The binder covers a surface of EEF1A lysine methyltransferase 3-like, from sharks and rays (Elasmobranchii), where the N-terminal helix, nearby loops and other short helices present a mix of greasy and polar groups. All structures and binding outcomes here come from computation, not from measurement.

Target sequence: MESLTATMYHKYSSSKTPEIENLNSNPSIRRSNFEFCGFHLRIARFMGAEMGVSSYVWESGIVLCRYFEKENLNFTGKKLLELGSGTGIVGILATLLGGTVTMTDQPEIMKQINNNISINIPFACRHRLNTCALNWGEDHTHFATDYDIILGSDIVYSSSSYPALLDTLRYFCNQRTTIYLASELRSGNGSLPFHEMILPTHFNCQIVDRLDTKYIAVYKLTSKK

Starting design, a 63-residue minibinder: MTREEEARQEREDLEAALEALRELVEAMEDEEIDPGEFDRAEARYLELKQLYFRHKAEFEARR

Computed backbone of the complex, before any changes:
């Protein structure tokens, strides 16, 4: 297993490495290495004030990536939309798993996302990946509604955004759509009632994975009927 | 064919698909590759990867 796994990871994910190492001396950028689904990922987090929480809150994204690996998922032929991409790690992995992925966040997050795409996505795969700004509840109606999968990790943390987020999720969810939300559910920010009380009135909801030591759960949502 | 022989064949098929994909990635740096050829090789690799790990998990669960 180890020798096959190492061969798969290195050969596929290391086709070209840009000159990102010159940015390693910048104290505003932190880097971490991950391995999921046979892919080695190198993720930079930009720590500037304009990034807000998008560069700090990412552990639910890690849990979601581990869930993809645990379930042995293959996204070939699937159209995916990611809400609140942050570092981009989940959308990047979904692309490497064969998906056609649109990654969205606020405009000021796009530099971090694009940087991590350039590090981790082989040029041959770039045609299946797109980034776009999306403001929940405002411009989501400009997007297509034919996505097979909606992804969101660490996007349920501010109760003032929950109505707009709900509107956005309802807009994109059709009969064939699966939504995966990975969220930390502690600290009293209303995230637990959002997942356990509000979302079930609009979707079929199922917890499909947990990391109990961090109070993180992965929710799978589908259309009612 | 025994299950051990099937597992070996699946691993060999997966390794061959990965090597073919690596060669295509290297060829694309020379700008002489059919984009559809890469997409088909990638889809084949991911299919074989999924199959290999599914059967491995099923074998270990029967132990």
């Amino acid at each position: 297993m180890e020798s096959l796994t190492a061969t798969m990871y290195h050969k596929y994910s290391s086709s070209k490495t840009p000159e990102i190492e010159n940015l390693n001396s910048n104290p505003s950028i932190r880097r971490s290495n991950f391995e999921f689904c046979g892919f080695h990922l190198r993720i930079a987090r930009f720590m500037g004030a304009e990034m807000g929480v998008s560069s700090y809150v990412w552990e639910s994204g890690i849990v979601l990536c581990r869930y993809f690996e645990k379930e042995n998922l293959n996204f070939t032929g699937k159209k995916l939309l990611e809400l609140g991409s942050g570092t981009g790690i989940v959308g990047i992995l979904a692309t490497l798993l064969g998906g056609t992925v649109t990654m969205t966040d606020q405009p000021e997050i796009m530099k971090q996302i694009n940087n991590n795409i350039s590090i981790n996505i082989p040029f041959a795969c770039r045609h299946r990946l797109n980034t776009c700004a999306l403001n929940w509840g405002e411009d989501h109606t400009h997007f297509a509604t034919d996505y097979d999968i909606i992804l969101g990790s660490d996007i349920v943390y501010s109760s003032s955004s929950y109505p707009a987020l709900l509107d956005t999720l309802r807009y994109f969810c059709n009969q064939r759509t699966t939504i995966y939300l990975a969220s930390e559910l502690r600290s009293g920010n209303g995230s637990l009632p959002f997942h356990e009380m509000i979302l079930p009135t609009h979707f079929n909801c199922q917890i499909v994975d947990r990391l109990d030591t961090k109070y993180i759960a992965v929710y799978k949502l589908t259309s009612k009927k | 064919m025994t299950r051990e022989e099937e597992a070996r064949q699946e691993r060999e098929d997966l390794e061959a698909a990965l090597e073919a994909l690596r060669e295509l990635v290297e060829a694309m740096e020379d700008e002489e590759i059919d984009p559809g050829e890469f997409d088909r090789a990638e889809a084949r690799y991911l299919e074989l990867k999924q199959l290999y790990f599914r059967h491995k998990a099923e074998f270990e669960a029967r132990r």

The binder begins with its first helix against target Leu4, Met8 and Ala124, while its second runs from target Asn72 past Leu97 to His127 and Arg128. Mutations always refer to the binder, and each variant is built on and compared with the current lead, initially the starting design.

## Variant 1: p.Glu42Gln

Glu42, on the second helix, hydrogen-bonds to target Tyr12 and forms a salt bridge with target Arg128. Its amide counterpart outperforms it in silico, and this variant becomes the current lead.

Gln42 hydrogen-bonds to Arg128 and to the backbone of target Leu96. The pose shifts, with binder Asp39 picking up a salt bridge to Arg128. An amide can both donate and accept hydrogen bonds, which probably suits a spot between an arginine and a backbone carbonyl.

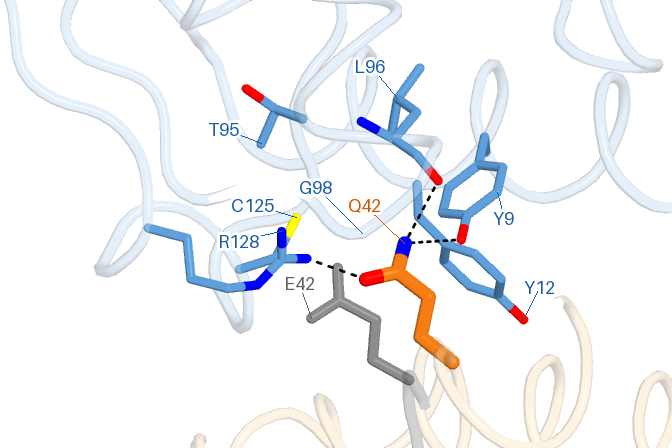
p.Glu42Gln near target Tyr12, Leu96 and Arg128, with the old side chain gray, the new one orange and target residues blue. Dashes in these pictures mark polar contacts in a single prediction; only those that persist from model to model count as bonds in the text.

## Variant 2: p.Phe59Arg

Phe59, late in the second helix, has no lasting contact with the target. With arginine here, the design is far less likely to bind, by the model, and finds no reliable pose. The contacts don't explain this, though the ring might support the binder's own fold.

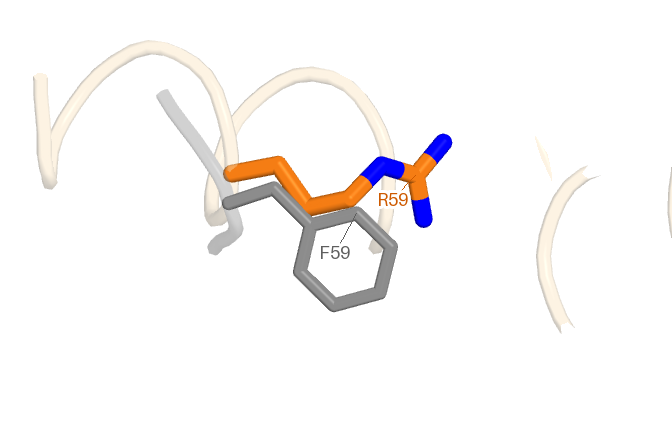
p.Phe59Arg, with no target residue close enough to draw.

## Variant 3: p.Leu46Tyr

Leu46, in the middle of the second helix, rests against target Asn74 and Leu97. Tyrosine is predicted to impair binding severely, and no dependable complex emerges. Its long, rigid ring may not fit where a leucine does.

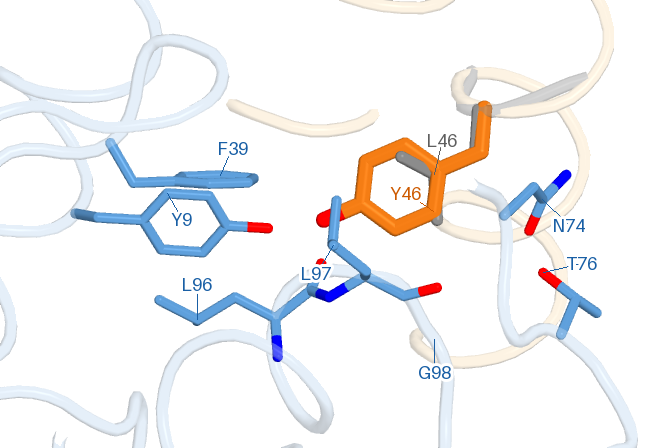
p.Leu46Tyr overlaid on the lead's pose, near target Asn74, Leu96 and Leu97.

## Variant 4: p.Glu31Gln/p.Tyr45Gln/p.Leu46Ala

Neither Glu31, in the connecting loop, nor Tyr45, on the second helix, touches the target consistently, whereas Leu46 lies on target Asn74 and Leu97. The trio underperforms badly in silico, leaving the placement uncertain. Lost leucine packing is a plausible cause, but the three effects cannot be separated.

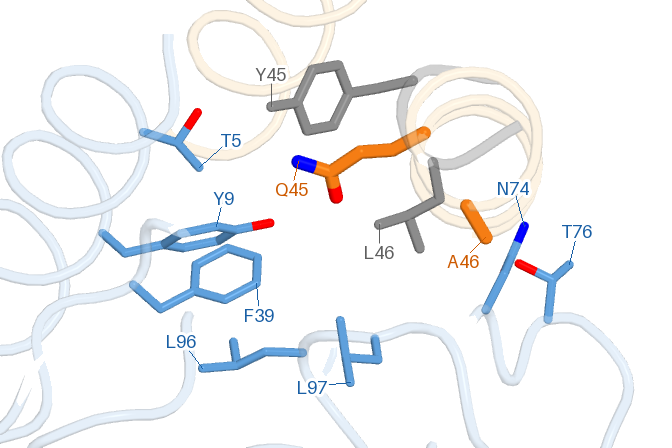
p.Tyr45Gln and p.Leu46Ala overlaid on the lead's pose, near target Phe39, Asn74 and Leu97.

## Variant 5: p.Leu14Val/p.Glu31Arg/p.Ile33Glu

Leu14, on the first helix, contacts target Met1. In the loop, Glu31 has no regular partner and Ile33 just grazes target Ala124. Together these mutations are expected to hurt considerably, and the model cannot settle on a pose. Valine's weaker helix preference or the new loop charges could be responsible.

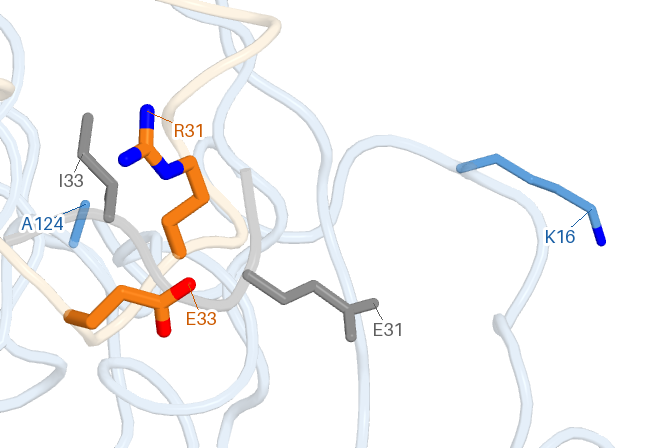
p.Glu31Arg and p.Ile33Glu, with target Lys16 and Ala124.

## Variant 6: p.Arg22Ala

Arg22, on the first helix, makes no persistent target contact in the current lead. Predicted binding is essentially unchanged with alanine, so the lead keeps its arginine. Ala22 has no partner either, suggesting that this side chain contributes little.

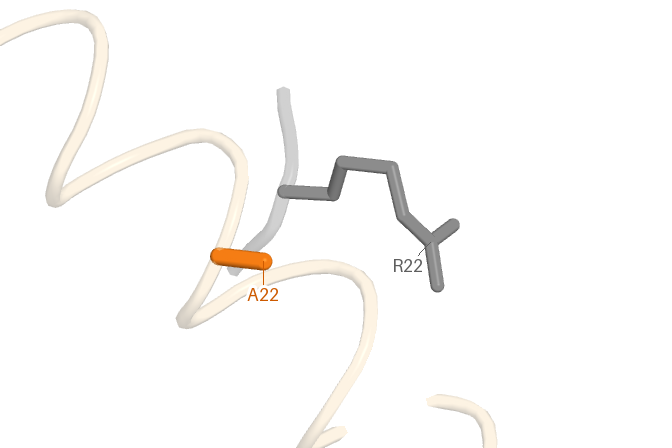
p.Arg22Ala, with no target residue within drawing range.

## Variant 7: p.Leu46Ser

This mutation replaces the leucine that sits against target Asn74 and Leu97. Binding becomes much less likely, by the model, with no convincing pose. Small, polar serine presumably leaves the patch uncovered. Taken with the tyrosine and alanine variants, this points to a need for a medium-sized aliphatic side chain.

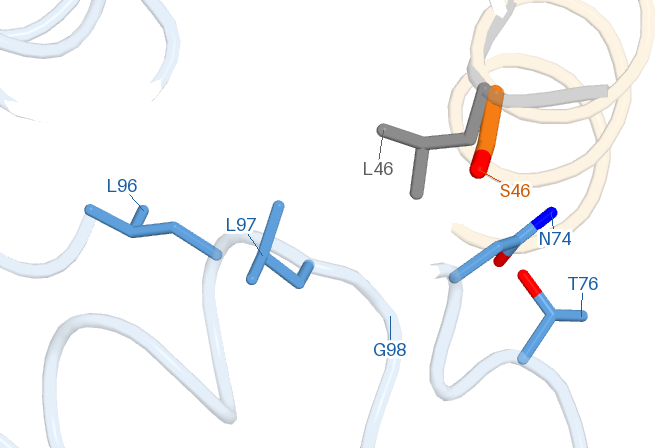
p.Leu46Ser overlaid on the lead's pose, beside target Asn74 and Leu97.

## Variant 8: p.Met28Gln

Met28, at the end of the first helix, leans on target Met8 and Tyr12. Glutamine is predicted to impair binding sharply, and the binder loses its well-defined placement. The two side chains are similar in length, so the likely problem is a polar amide on a greasy surface.

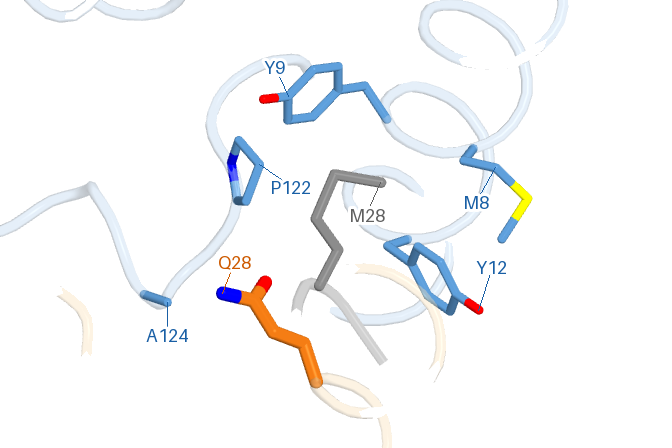
p.Met28Gln overlaid on the lead's pose, near target Met8, Tyr12 and Pro122.

## Variant 9: p.Gln42Ser

Gln42 links the target's Leu96 backbone and Arg128 through hydrogen bonds. The serine variant underperforms by a wide margin in silico and yields no trustworthy complex. Serine can hydrogen-bond too, but is probably too short to reach both partners.

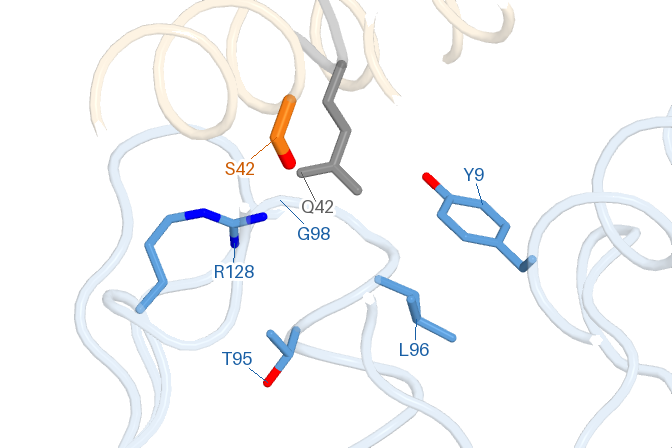
p.Gln42Ser overlaid on the lead's pose, near target Thr95, Leu96 and Arg128.

## Variant 10: p.Val25His

Val25, on the first helix, only brushes target Met8. Histidine is predicted to improve binding greatly, and the current lead now carries it alongside Gln42.

His25 hydrogen-bonds to the backbone of target Gly38, and the binder repositions. Its Leu24 and Met28 settle on target Phe39, with Met28 also reaching target Pro122 and leaving Tyr12. The gain plausibly comes from both the new polar anchor and the hydrophobic packing that accompanies it.

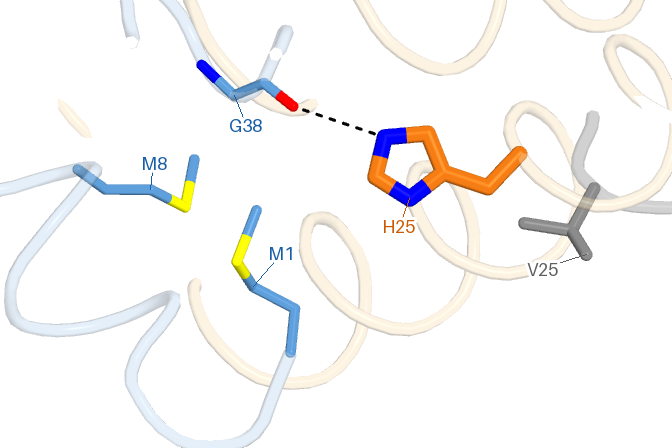
p.Val25His, with target Met1, Met8 and Gly38.

## Variant 11: p.Asp39Glu/p.Gln50Leu/p.Phe53Ile

All three positions lie on the second helix. Asp39 bonds to target His127 and Arg128, Gln50 hydrogen-bonds to target Asn74 and the Asn72 backbone, and Phe53 covers target Met8 and Asn72. The combination is expected to hurt a great deal.

Glu39 keeps the salt bridge but trades His127 for contact with target Ala124. Leu50 has no stable partner, and Ile53 retains only Asn72. The pose also moves, pulling His25 off target Gly38. Lost hydrogen bonds probably matter, although no single mutation can be blamed.

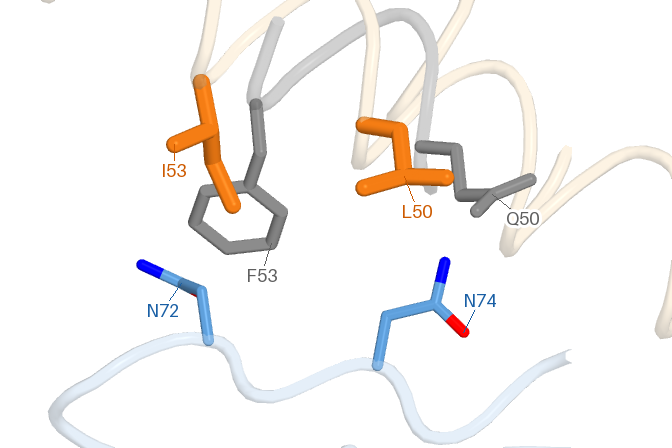
p.Gln50Leu and p.Phe53Ile near target Asn72 and Asn74, with the old binder overlaid on the new pose.

## Variant 12: p.Phe38Tyr/p.Asp39Asn/p.Phe53Gln

Phe38, early in the second helix, nestles against target Pro122, Ala124 and Cys125. Asp39 pairs with target His127 and Arg128, and Phe53 lies over target Met8 and Asn72. By the model, this variant is far less likely to bind, and its pose is unresolved. It makes two hydrophobic contacts more polar and removes a salt-bridging charge, any of which could be costly.

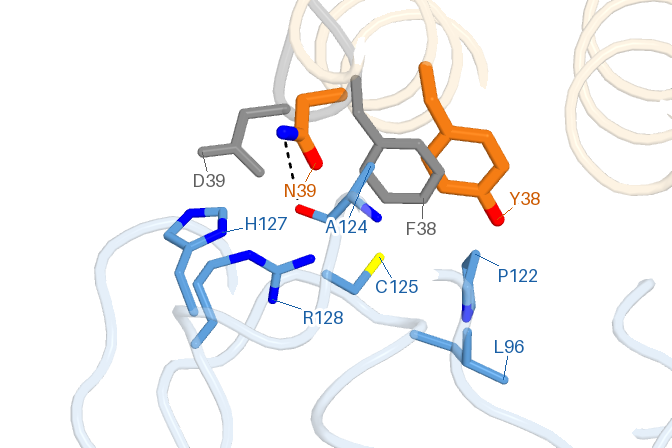
p.Phe38Tyr and p.Asp39Asn near target Pro122, Cys125, His127 and Arg128.

## Variant 13: p.Lys56Leu

Lys56, toward the end of the second helix, has no sustained contact with the target. Leucine underperforms heavily in silico. It finds no partner either, yet the pose shifts and binder Leu24 and Met28 lose target Phe39. That loss may account for the outcome, but the local contacts don't show what triggers it.

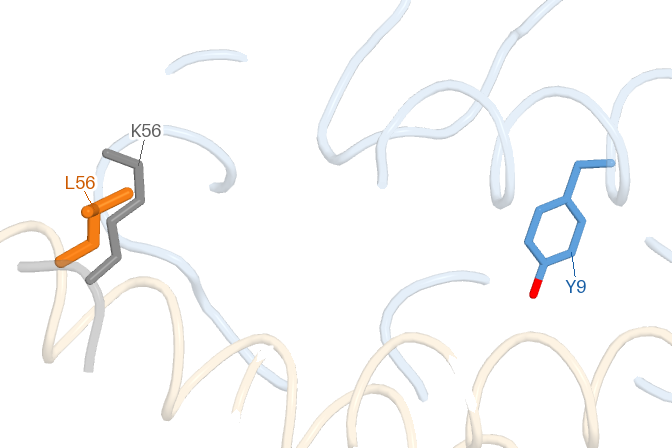
p.Lys56Leu, with target Tyr9.

## Variant 14: p.Glu47Arg

Glu47, on the second helix, lightly touches target Asn74. Reversing its charge is expected neither to help nor to hurt appreciably, and the lead stays as it is. Arg47 makes the same glancing contact, so charge seems unimportant at this edge.

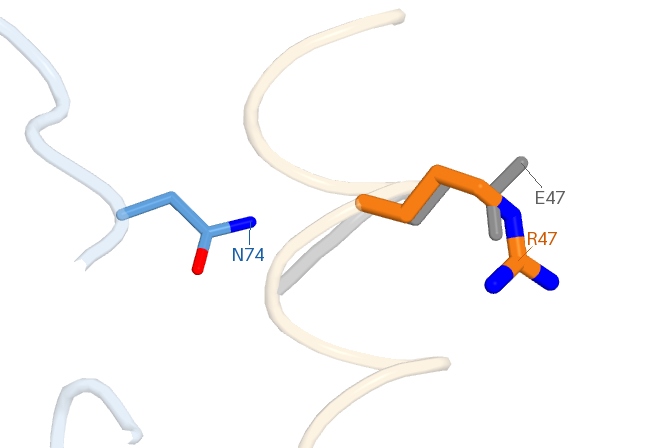
p.Glu47Arg beside target Asn74.

## Variant 15: p.Ala41Lys

Ala41, on the second helix, makes no regular target contact. A large loss of binding is predicted for lysine. Lys41 doesn't engage the target, but the binder moves, breaking the bond from His25 to target Gly38 and the packing of Leu24 and Met28 on target Phe39. The effect appears to be indirect.

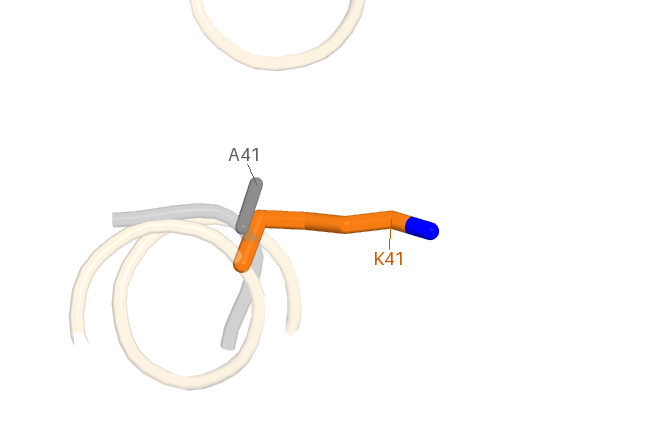
p.Ala41Lys, with no target residue near enough to show.

## Variant 16: p.Leu18Arg/p.Ala41Lys/p.Lys49Ala

Leu18, on the first helix, rests on target Met8. On the second, Ala41 has no steady partner, while Lys49 contacts target Met8 and hydrogen-bonds to target Asn72. This combination outperforms the current lead in silico and replaces it.

Arg18 skims target Thr7 and Met8, and neither Lys41 nor Ala49 holds a contact, so the new contacts don't explain the gain. Since p.Ala41Lys alone is predicted to hurt badly, one or both of its companions seem to offset it.

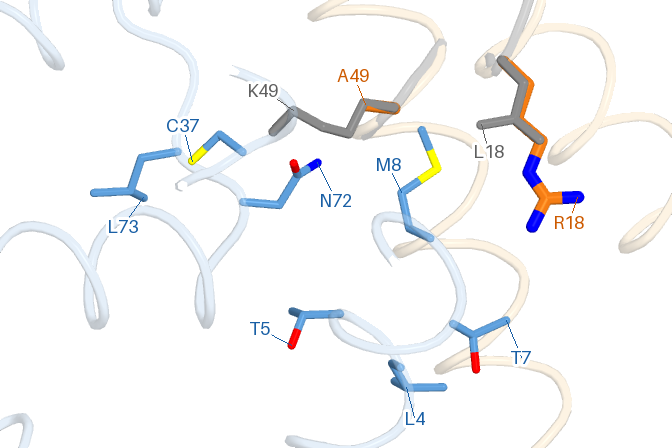
p.Leu18Arg and p.Lys49Ala near target Thr7, Met8 and Asn72.

## The resulting design

The best design overall is variant 16, carrying p.Leu18Arg/p.Val25His/p.Ala41Lys/p.Glu42Gln/p.Lys49Ala. It has a confidently modelled interface and is predicted to bind far better than the starting design.

Final sequence: MTREEEARQEREDLEAAREALRELHEAMEDEEIDPGEFDRKQARYLELAQLYFRHKAEFEARR

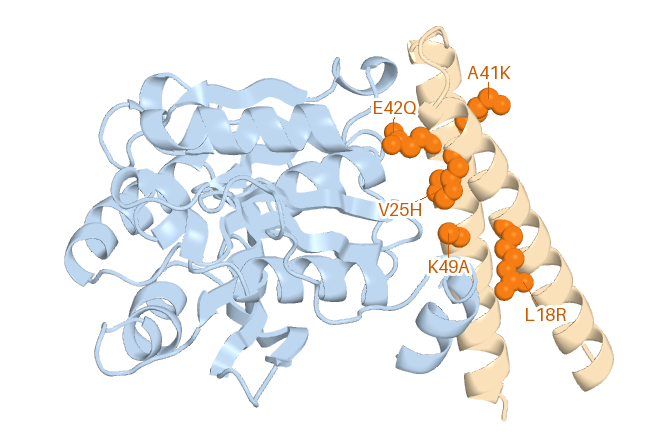
The final complex, with the target pale blue, the binder pale orange and side chains that differ from the start as orange spheres.

## What this target wants

The predictions favor hydrophobic packing held in place by polar side chains of the right reach. Single mutations support leucine at binder position 46, against target Asn74 and Leu97, and nonpolar methionine at 28, which ends up on target Phe39 and Pro122. They also support histidine at 25, bonding to the target's Gly38 backbone, and glutamine at 42, linking target Arg128 to the Thr95 and Leu96 backbone.

Other contacts look worth keeping, though none is tested alone. Binder Phe38 covers the target's Pro122, Ala124 and Cys125, and binder Leu24 sits on target Phe39. The binder's Leu14, Tyr45, Tyr52 and Phe53 gather around target Met8. Binder Asp39 supplies an acid for target His127 and Arg128, and binder Gln50 an amide for target Asn72 and Asn74.

The predictions disfavor tyrosine or serine at binder position 46, a polar amide at 28 and a short side chain at 42. Positions 22 and 47 tolerate the substitutions tried, but lack of contact is no guarantee of freedom: p.Phe59Arg, p.Lys56Leu and p.Ala41Lys on its own are each expected to hurt substantially.